The target was a bacterial cytidylyltransferase domain-containing protein: MNVAIIPARGGSKRIPRKNIKEFCGKPMIAWSIEAAQKSGVFDRIIVSTDDAEIAEVARQYSAEVPFMRPEELSNDYAGTIPVIHHAADWIISQGNKPNYVCCIYATAPFIQPEDLKKGLELIKKKIVIIAFLWRVFLTPSSAH

The starting design was an antibody Fv: VH: EVQLVESGGGLVQPGGSLRLSCAASGFTFKSLRKSWVRQAPGKGLEWVATILTTIDLKYYLDSVKGRFTISRDSSKNTLYLQMNSLRAEDTAVYYCAPVEYNAIRYWGQGTLVTVSS VL: DIQMTQSPSSLSASVGDRVTITCKASQNIFNNLAWYQQKPGKAPKTLIYLLPNLQTGVPSRFSGSGSGTDFTLTISSLQPEDFATYFCLQSNWKRFTFGQGTKVEIK

In silico complex, binder last:
């Protein structure tokens, strides 16, 4: 299973509501969701958010919000990697096994579907361990 | 409220063609994801095709791929299903399916397609 | 593709009975499940969407439960108008899969 994870918290002191602020006729996050859809490489497209309005916009664009982001990961100091690990761990806890996970920023309206495809091919060929925002998830038993 | 009107069904011979239409009556068709589903007489519901309208991305049931085309009129809130090379197993009531919250929230009456010699 | 296995295929019940119908998904679908009612010769009617949300105008005797792979529609006290066929639906961002239906008949 290949999963896109789009982190999008509600709070920003610098740009209010940046993840759903309109950009070229669509909410900012919609561009990232649509790039994931156009790439054709994802089985699931998940938005990690703490905000009900962001969750509603994500669902309008056919992304999933199966959990709300924990409070400890919803502050200005939480990095992207812990947010993605939380989402991946949550998916695993539900009985799914992701093979590849791609982090797509909610505020990246210029991301190209072709770049997502190329990143997956590079990581599959083991040319790189991390290609673009792609990551390989191994079962915990394989780490021993 | 959403009101949906499917049309364009009828009796057609195998190998024939039909074009189905779906229009929202009384308001603008706002769903960003639209689908066609069908139900053969006495059978369950089956997904046929999906369009993501903002990016014109289309998906089809394998058995109709290459024969059916989902589309929309960008100037109207009208969804189409062009059906070519029709087969007896395509006989069904066809429903227009605007999708919200990963579900069909509203149903029209459907339009019957009968493919018979 | 995600397969939906609905059971039973039919059941007989009396007015006032508690009725349960199940759907099982071949993969985890979280709460992306909907339930529909269909009477003979009629279009389907939406009961529940994105579990557990009840569609406006649907009586509170209908409820949906479950998450992940195992889901249940419950009718707490069956009424004469509830004799129908019931379908579950899962959807991802491109396609959906329906259960095969459960026919609820008068005993």
């Amino acid at each position: 299973m290949n999963v896109a994870i789009i982190p999008a918290r509600g709070g920003s002191k610098r740009i209010p509501r940046k993840n759903i602020k309109e950009f070229c006729g669509k909410p900012m996050i919609a561009w990232s969701i649509e790039a994931a859809q156009k790439s054709g490489v994802f089985d699931r497209i998940i938005v990690s958010t703490d905000d009900a309005e962001i969750a509603e916009v994500a669902r309008q664009y056919s992304a999933e919000v199966p959990f709300m982001r924990p409070e400890e990961l919803s502050n200005d100091y939480a990095g992207t990697i812990p947010v993605i690990h939380h989402a991946a761990d949550w998916i695993i806890s539900q009985g799914n096994k992701p093979n590849y996970v791609c982090c797509i920023y909610a505020t990246a309206p210029f991301i190209q579907p072709e770049d997502l495809k190329k990143g997956l091919e590079l990581i599959k060929k083991k040319i790189v361990i991390i290609a673009f925002l792609w990551r390989v998830f191994l079962t915990p038993s394989s780490a021993h | 409220e959403v009101q949906l009107v499917e049309s364009g069904g009828g009796l057609v011979q195998p190998g024939g063609s039909l074009r189905l239409s779906c229009a929202a009556s009384g308001f603008t068709f706002k769903s960003l994801r639209k689908s066609w589903v069908r139900q053969a007489p006495g059978k369950g519901l089956e997904w046929v095709a999906t369009i993501l309208t903002t990016i014109d991305l289309k998906y089809y049931l394998d058995s109709v791929k290459g024969r059916f085309t989902i589309s929309r009129d960008s100037s109207k809130n009208t969804l189409y299903l062009q059906m070519n090379s029709l087969r007896a197993e395509d006989t069904a009531v066809y429903y227009c399916a605007p999708v919200e919250y990963n579900a069909i929230r509203y149903w029209g009456q459907g339009t019957l397609v009968t493919v018979s010699s | 593709d995600i397969q939906m296995t609905q059971s039973p295929s039919s059941l007989s019940a009396s007015v006032g009975d508690r009725v349960t119908i199940t759907c099982k998904a071949s993969q985890n679908i979280f709460n992306n499940l909907a339930w529909y009612q269909q009477k003979p010769g009629k279009a389907p009617k939406t009961l529940i969407y994105l579990l557990p949300n009840l569609q406006t105008g649907v009586p509170s005797r209908f409820s949906g439960s479950g998450s992940g792979t195992d889901f249940t529609l419950t009718i707490s006290s069956l009424q004469p108008e509830d004799f129908a066929t019931y379908f579950c639906l899962q959807s991802n961002w491109k396609r959906f899969t329906f259960g095969q239906g459960t026919k609820v008949e008068i005993k």

Numbering is sequential along each chain; binder residues are marked VH or VL, and unmarked residues belong to the target. All structures and outcomes here were computed, and none was measured in an assay.

The site spanned helices, strands and loops. VH faced the helical residues E34, Q37, K38, E56, R59 and Y61. VL covered the strand from R44 to I46, along with E64, P66, W90 and Q94.

Trial 1 combined VH R33->Q/VH T54->H/VH K58->T. VH R33 had grazed S62, VH T54 had hydrogen-bonded to E34, and VH K58 had no lasting contact. Predicted binding was reduced. The histidine lay against E34 and Y61 without the hydrogen bond, while the other swapped positions gained nothing. That missing bond may have mattered, though the swaps could not be separated.

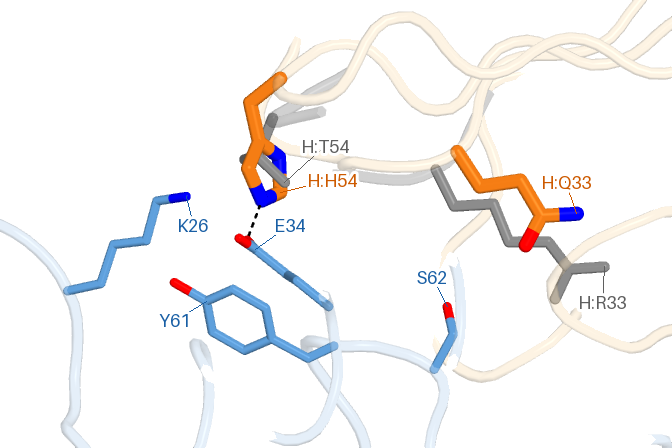
VH T54->H and VH R33->Q with target K26, E34, Y61 and S62; close-ups show old side chains in gray, new ones in orange and target residues in blue. The close-ups each come from a single predicted structure, whose polar contacts are dashed; only those that persist from model to model count as bonds in the text.

Trial 2, VL F30->R, replaced a ring nestled among R44, I46, E64, P66, W90 and Q94. The model found this variant far less likely to bind and could not place it reliably. A flexible, charged side chain probably suited this partly hydrophobic patch poorly.

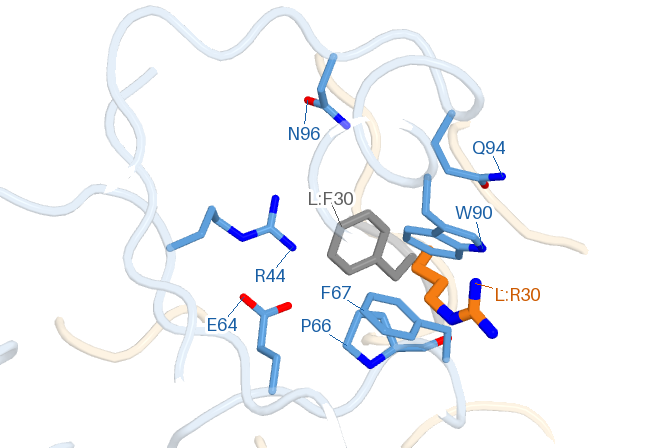
VL F30->R, overlaid on the earlier design's pose, near target R44, E64, P66 and W90.

In trial 3, VH L32->F changed a CDR-H1 leucine that rested on Y61. Predicted binding improved, making this the running best. The phenylalanine packed against both Q60 and Y61, and its backbone hydrogen-bonded to that of Q60. The broader ring likely seated the loop better. Contacts also shifted in VL, where VL N28 exchanged a bond to R44 for one to the I91 backbone.

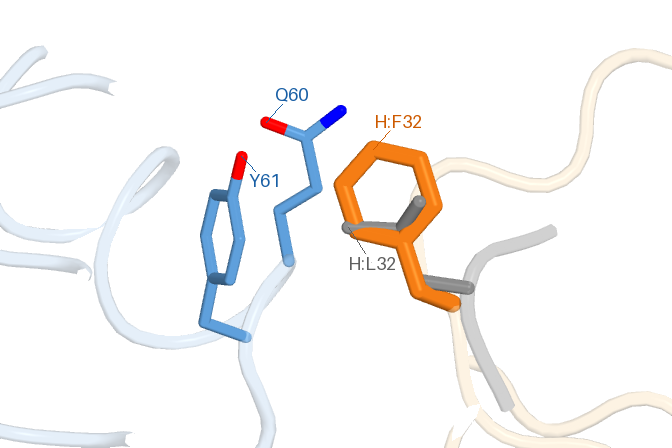
VH L32->F beside target Q60 and Y61.

Trial 4 made VH I55->N in CDR-H2, where isoleucine had leaned on E34 and K38. The swap was computed to be strongly unfavorable, leaving no dependable binding mode. In this background, the loop may have needed nonpolar contact with the carbon stems of those charged residues.

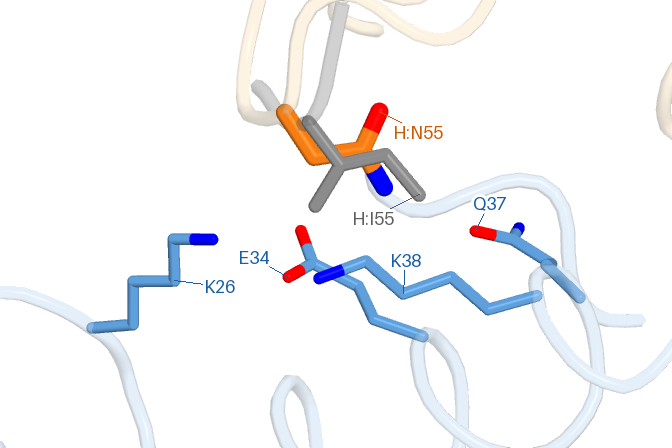
VH I55->N with target K26, E34, Q37 and K38.

Trial 5, VH F32->P, replaced the residue that packed on Q60 and Y61 and bonded to the Q60 backbone. Predicted binding fell. Proline kept only the Y61 contact, although VH K30 and VH S31 now reached Q60. Its short reach and constrained backbone, which lacks an amide hydrogen, plausibly fitted less well.

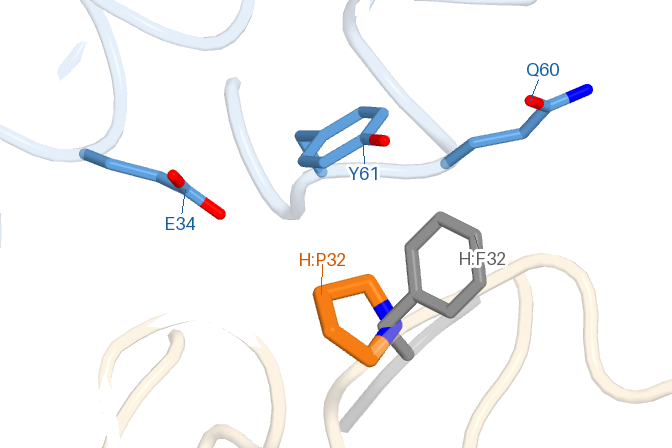
VH F32->P with target E34, Q60 and Y61.

Trial 6 applied VL N92->D to a CDR-L3 asparagine that hydrogen-bonded to the D43 backbone. By the model, binding became less likely. The aspartate made no persistent contact, probably because it could not donate that hydrogen bond, and its charge near D43 may have added to the cost.

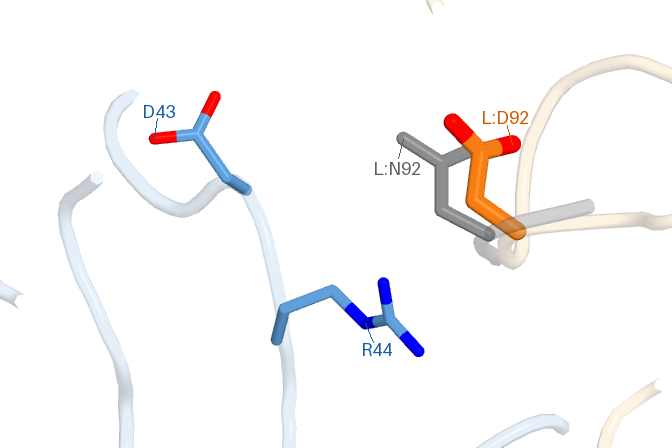
VL N92->D near target D43 and R44.

Trial 7 joined VH Y101->H/VL I29->V/VL F30->P. VH Y101 had bonded to E56 and packed on R59, VL I29 had rested on R44, and VL F30 had filled the patch around W90. Predicted binding dropped sharply. The histidine kept only R59, the valine just brushed N96, and the proline kept only R44. Losing the phenylalanine was a likely contributor, given trial 2.

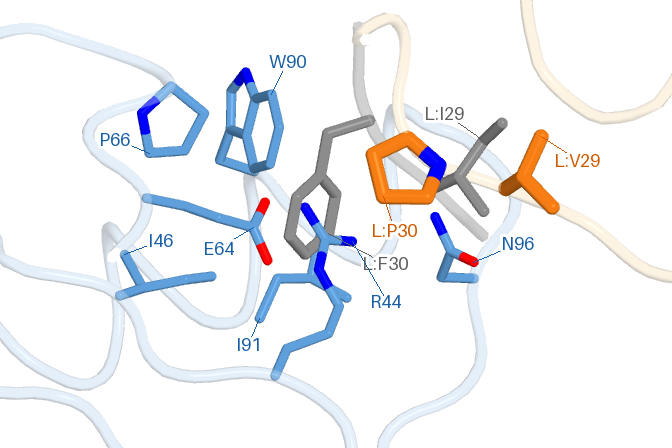
VL F30->P and VL I29->V with target R44, I46, E64, P66, W90, I91 and N96.

Trial 8 was VH F32->S, again at the ring lying on Q60 and Y61. It was computed to be highly unfavorable, and the model settled on no clear complex. Serine presumably offered too little surface to cover Y61.

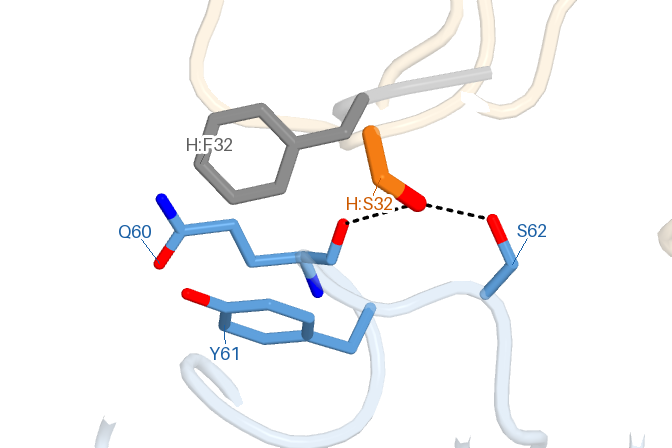
VH F32->S beside target Q60, Y61 and S62.

Trial 9 brought together VH F32->H/VH Y101->T/VL Q27->N. VH F32 had engaged Q60 and Y61, VH Y101 had engaged E56 and R59, and VL Q27 had only skimmed M1 and N96. The model rated the variant more likely to bind, and it became the running best. Histidine preserved the Q60 backbone bond and Y61 packing, the asparagine hydrogen-bonded to N96, and threonine hardly reached R59. Keeping a flat ring while adding a polar contact may have outweighed the lost tyrosine, but no swap was tested alone.

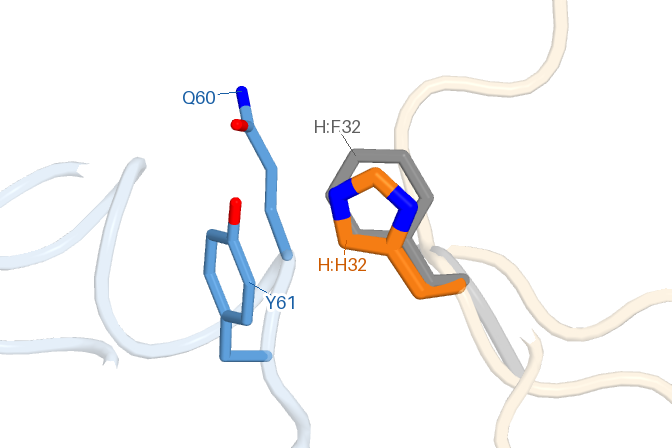
VH F32->H beside target Q60 and Y61.

Trial 10 tested VH S31->N/VH I55->Y/VL F30->E. VH S31 had lightly touched R59, Q60 and S62, VH I55 had packed on E34 and K38, and VL F30 had sat in its patch. Predicted binding was greatly reduced, with no trustworthy placement. Putting an acid beside E64 in place of the ring was one plausible cause.

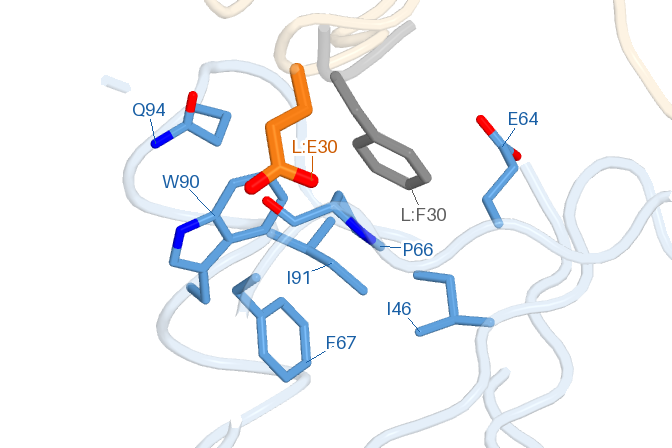
VL F30->E, overlaid on the earlier design's pose, near target I46, E64, P66, W90 and I91.

In trial 11, VH T54->M replaced the threonine bonded to E34. The computed effect was strongly unfavorable. Methionine lay against K26 instead, and VL N92 lost its bond to D43. A long nonpolar side chain apparently could not stand in for the compact hydrogen-bond donor.

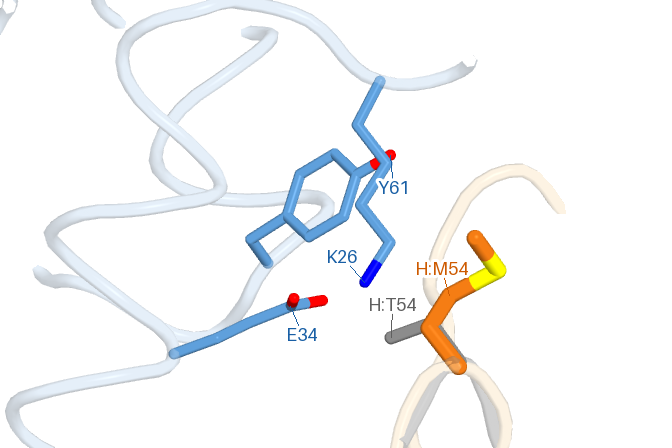
VH T54->M with target K26, E34 and Y61.

Trial 12, VL N92->T, revisited the asparagine bonded to the D43 backbone. Predicted binding declined. Threonine held no stable contact, and VL N28 and VL F30 both lost touch with I91. Since this side chain was neutral, losing the bond seemed a better shared explanation for trials 6 and 12 than charge.

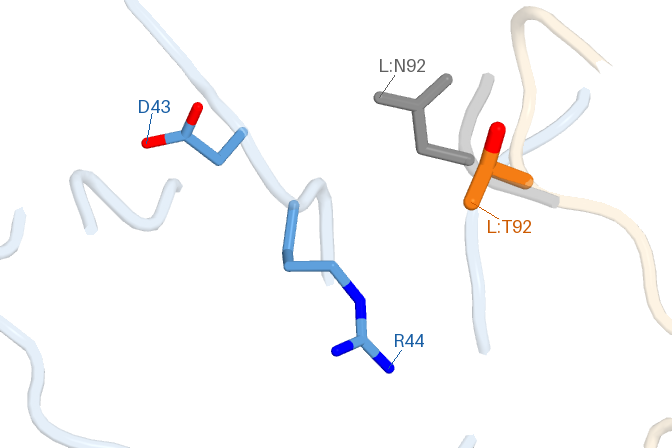
VL N92->T near target D43 and R44.

Trial 13 combined VH R33->Q/VH I55->N/VL I29->V. VH R33 had grazed S62, VH I55 had packed on E34 and K38, and VL I29 had packed on R44. The combination was computed to be favorable and became the running best. The glutamine hydrogen-bonded to S62, the asparagine kept the packing and added a bond to Q37, and the valine's backbone bonded to R44. VH T54 also gained a backbone bond to K26, though VH E100 came close to the like-charged E56.

Each of these swaps had appeared in a variant predicted to bind less well, VH I55->N on its own. Their value therefore seemed to depend on the surrounding sequence, perhaps through small shifts in how the loops sat.

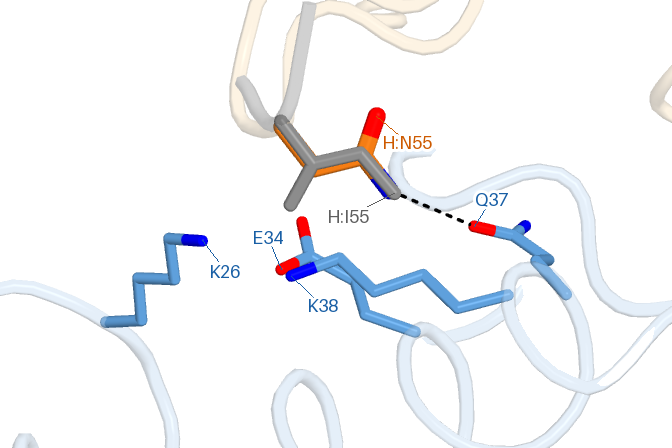
VH I55->N with target K26, E34, Q37 and K38.

Trial 14 made VH K30->Y/VH T54->Q/VL Q90->Y. VH K30 had packed on Q60, VH T54 had bonded to K26 and E34, and VL Q90 had bonded to R44. The model judged binding less likely. VH Y30 still met Q60, VL Y90 bonded to E64 instead, and VH Q54 packed on K26 and Y61 with neither hydrogen bond. The new contacts probably did not repay the lost ones.

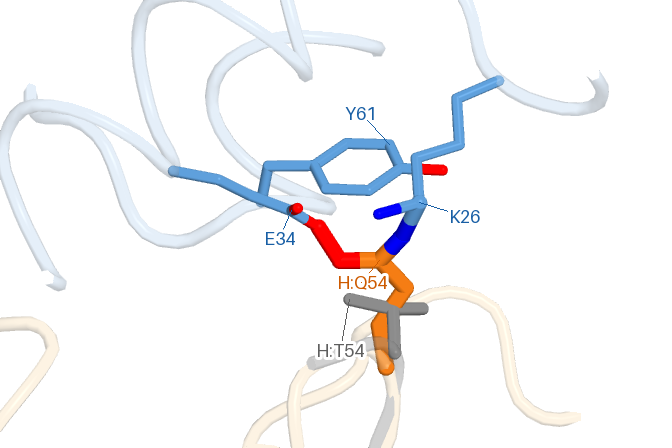
VH T54->Q with target K26, E34 and Y61.

Trial 15 tried VH T54->N/VL N27->Q/VL V29->I. The old residues had hydrogen-bonded to K26 and E34, to N96, and to R44, respectively. Predicted binding was reduced. VH N54 kept the threonine's contacts, but both longer VL residues lost their bonds and only skimmed the target. This pointed toward CDR-L1 without isolating the cause.

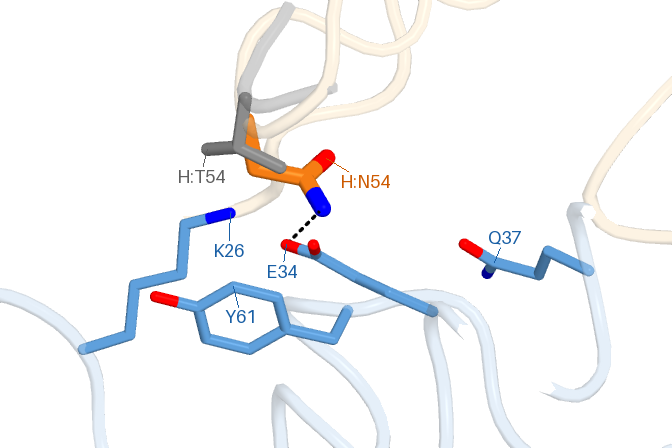
VH T54->N with target K26, E34, Q37 and Y61.

Trial 16 repeated VL N92->T, now that the asparagine only brushed D43 and R44. Predicted binding was essentially unchanged, and the running best stayed. Threonine made the same faint contacts; unlike in trial 12, there was no hydrogen bond to lose.

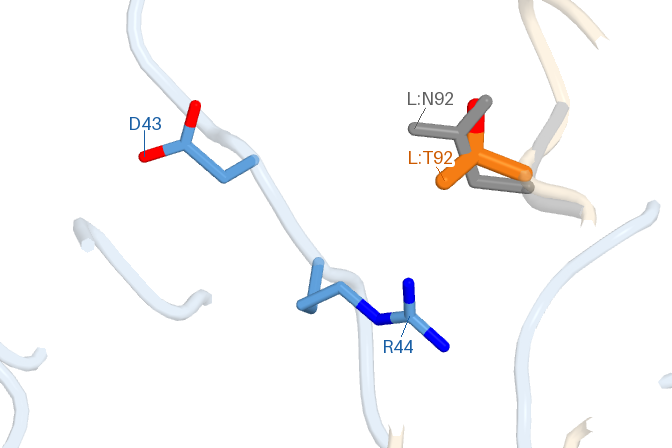
VL N92->T beside target D43 and R44.

Trial 17 applied VH K30->N/VH E100->R/VL N92->E. VH K30 had packed on Q60, VH E100 had sat near E56, and VL N92 had grazed D43 and R44. The variant was far less likely to bind, by the model, and no convincing complex emerged. Arginine might have relieved the repulsion with E56, while the new glutamate might have created another with D43. Without contacts, the cause remained unresolved.

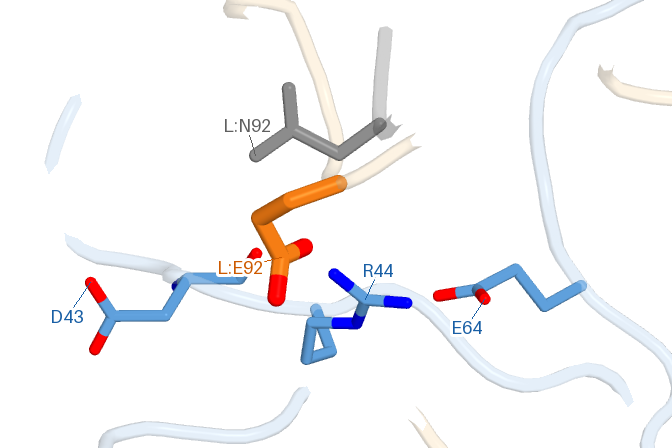
VL N92->E, overlaid on the earlier design's pose, near target D43, R44 and E64.

The best design overall came from trial 13 and carried VH L32->H/VH R33->Q/VH I55->N/VH Y101->T/VL Q27->N/VL I29->V. Its interface was modelled with confidence, and its predicted binding was much improved over the start.

Its sequence was: VH: EVQLVESGGGLVQPGGSLRLSCAASGFTFKSHQKSWVRQAPGKGLEWVATILTTNDLKYYLDSVKGRFTISRDSSKNTLYLQMNSLRAEDTAVYYCAPVETNAIRYWGQGTLVTVSS VL: DIQMTQSPSSLSASVGDRVTITCKASNNVFNNLAWYQQKPGKAPKTLIYLLPNLQTGVPSRFSGSGSGTDFTLTISSLQPEDFATYFCLQSNWKRFTFGQGTKVEIK

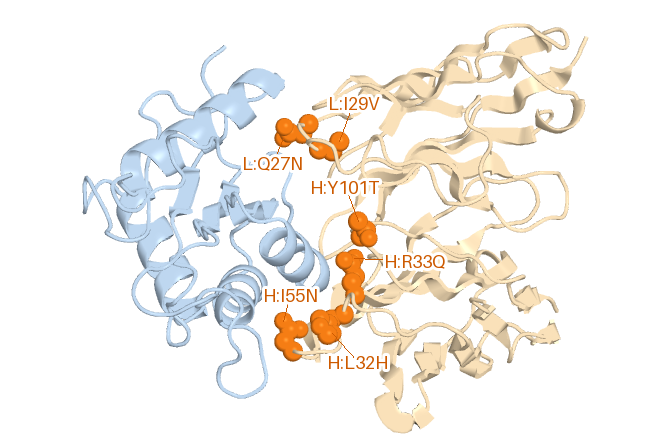
The whole final complex, with the target in pale blue, the binder in pale orange and side chains that differ from the start as orange spheres.

For this target, the predictions favored phenylalanine at VL 30 against I46, P66 and W90, a flat ring at VH 32 against Y61, and a compact hydrogen-bond donor, threonine, at VH 54 facing E34. VL W93, never varied, covered Q37 and I45. Around these, the favored combinations placed neutral amides at VH 33, VH 55 and VL 27, bonding to S62, Q37 and N96, and valine at VL 29 beside R44. The predictions disfavored variants with charge or proline at VL 30, serine or proline at VH 32, longer side chains at VH 54, or an acid at VL 92. Asparagine at VH 55 was favored only alongside other swaps, and keeping VL N92 was favored only while it bonded to the D43 backbone.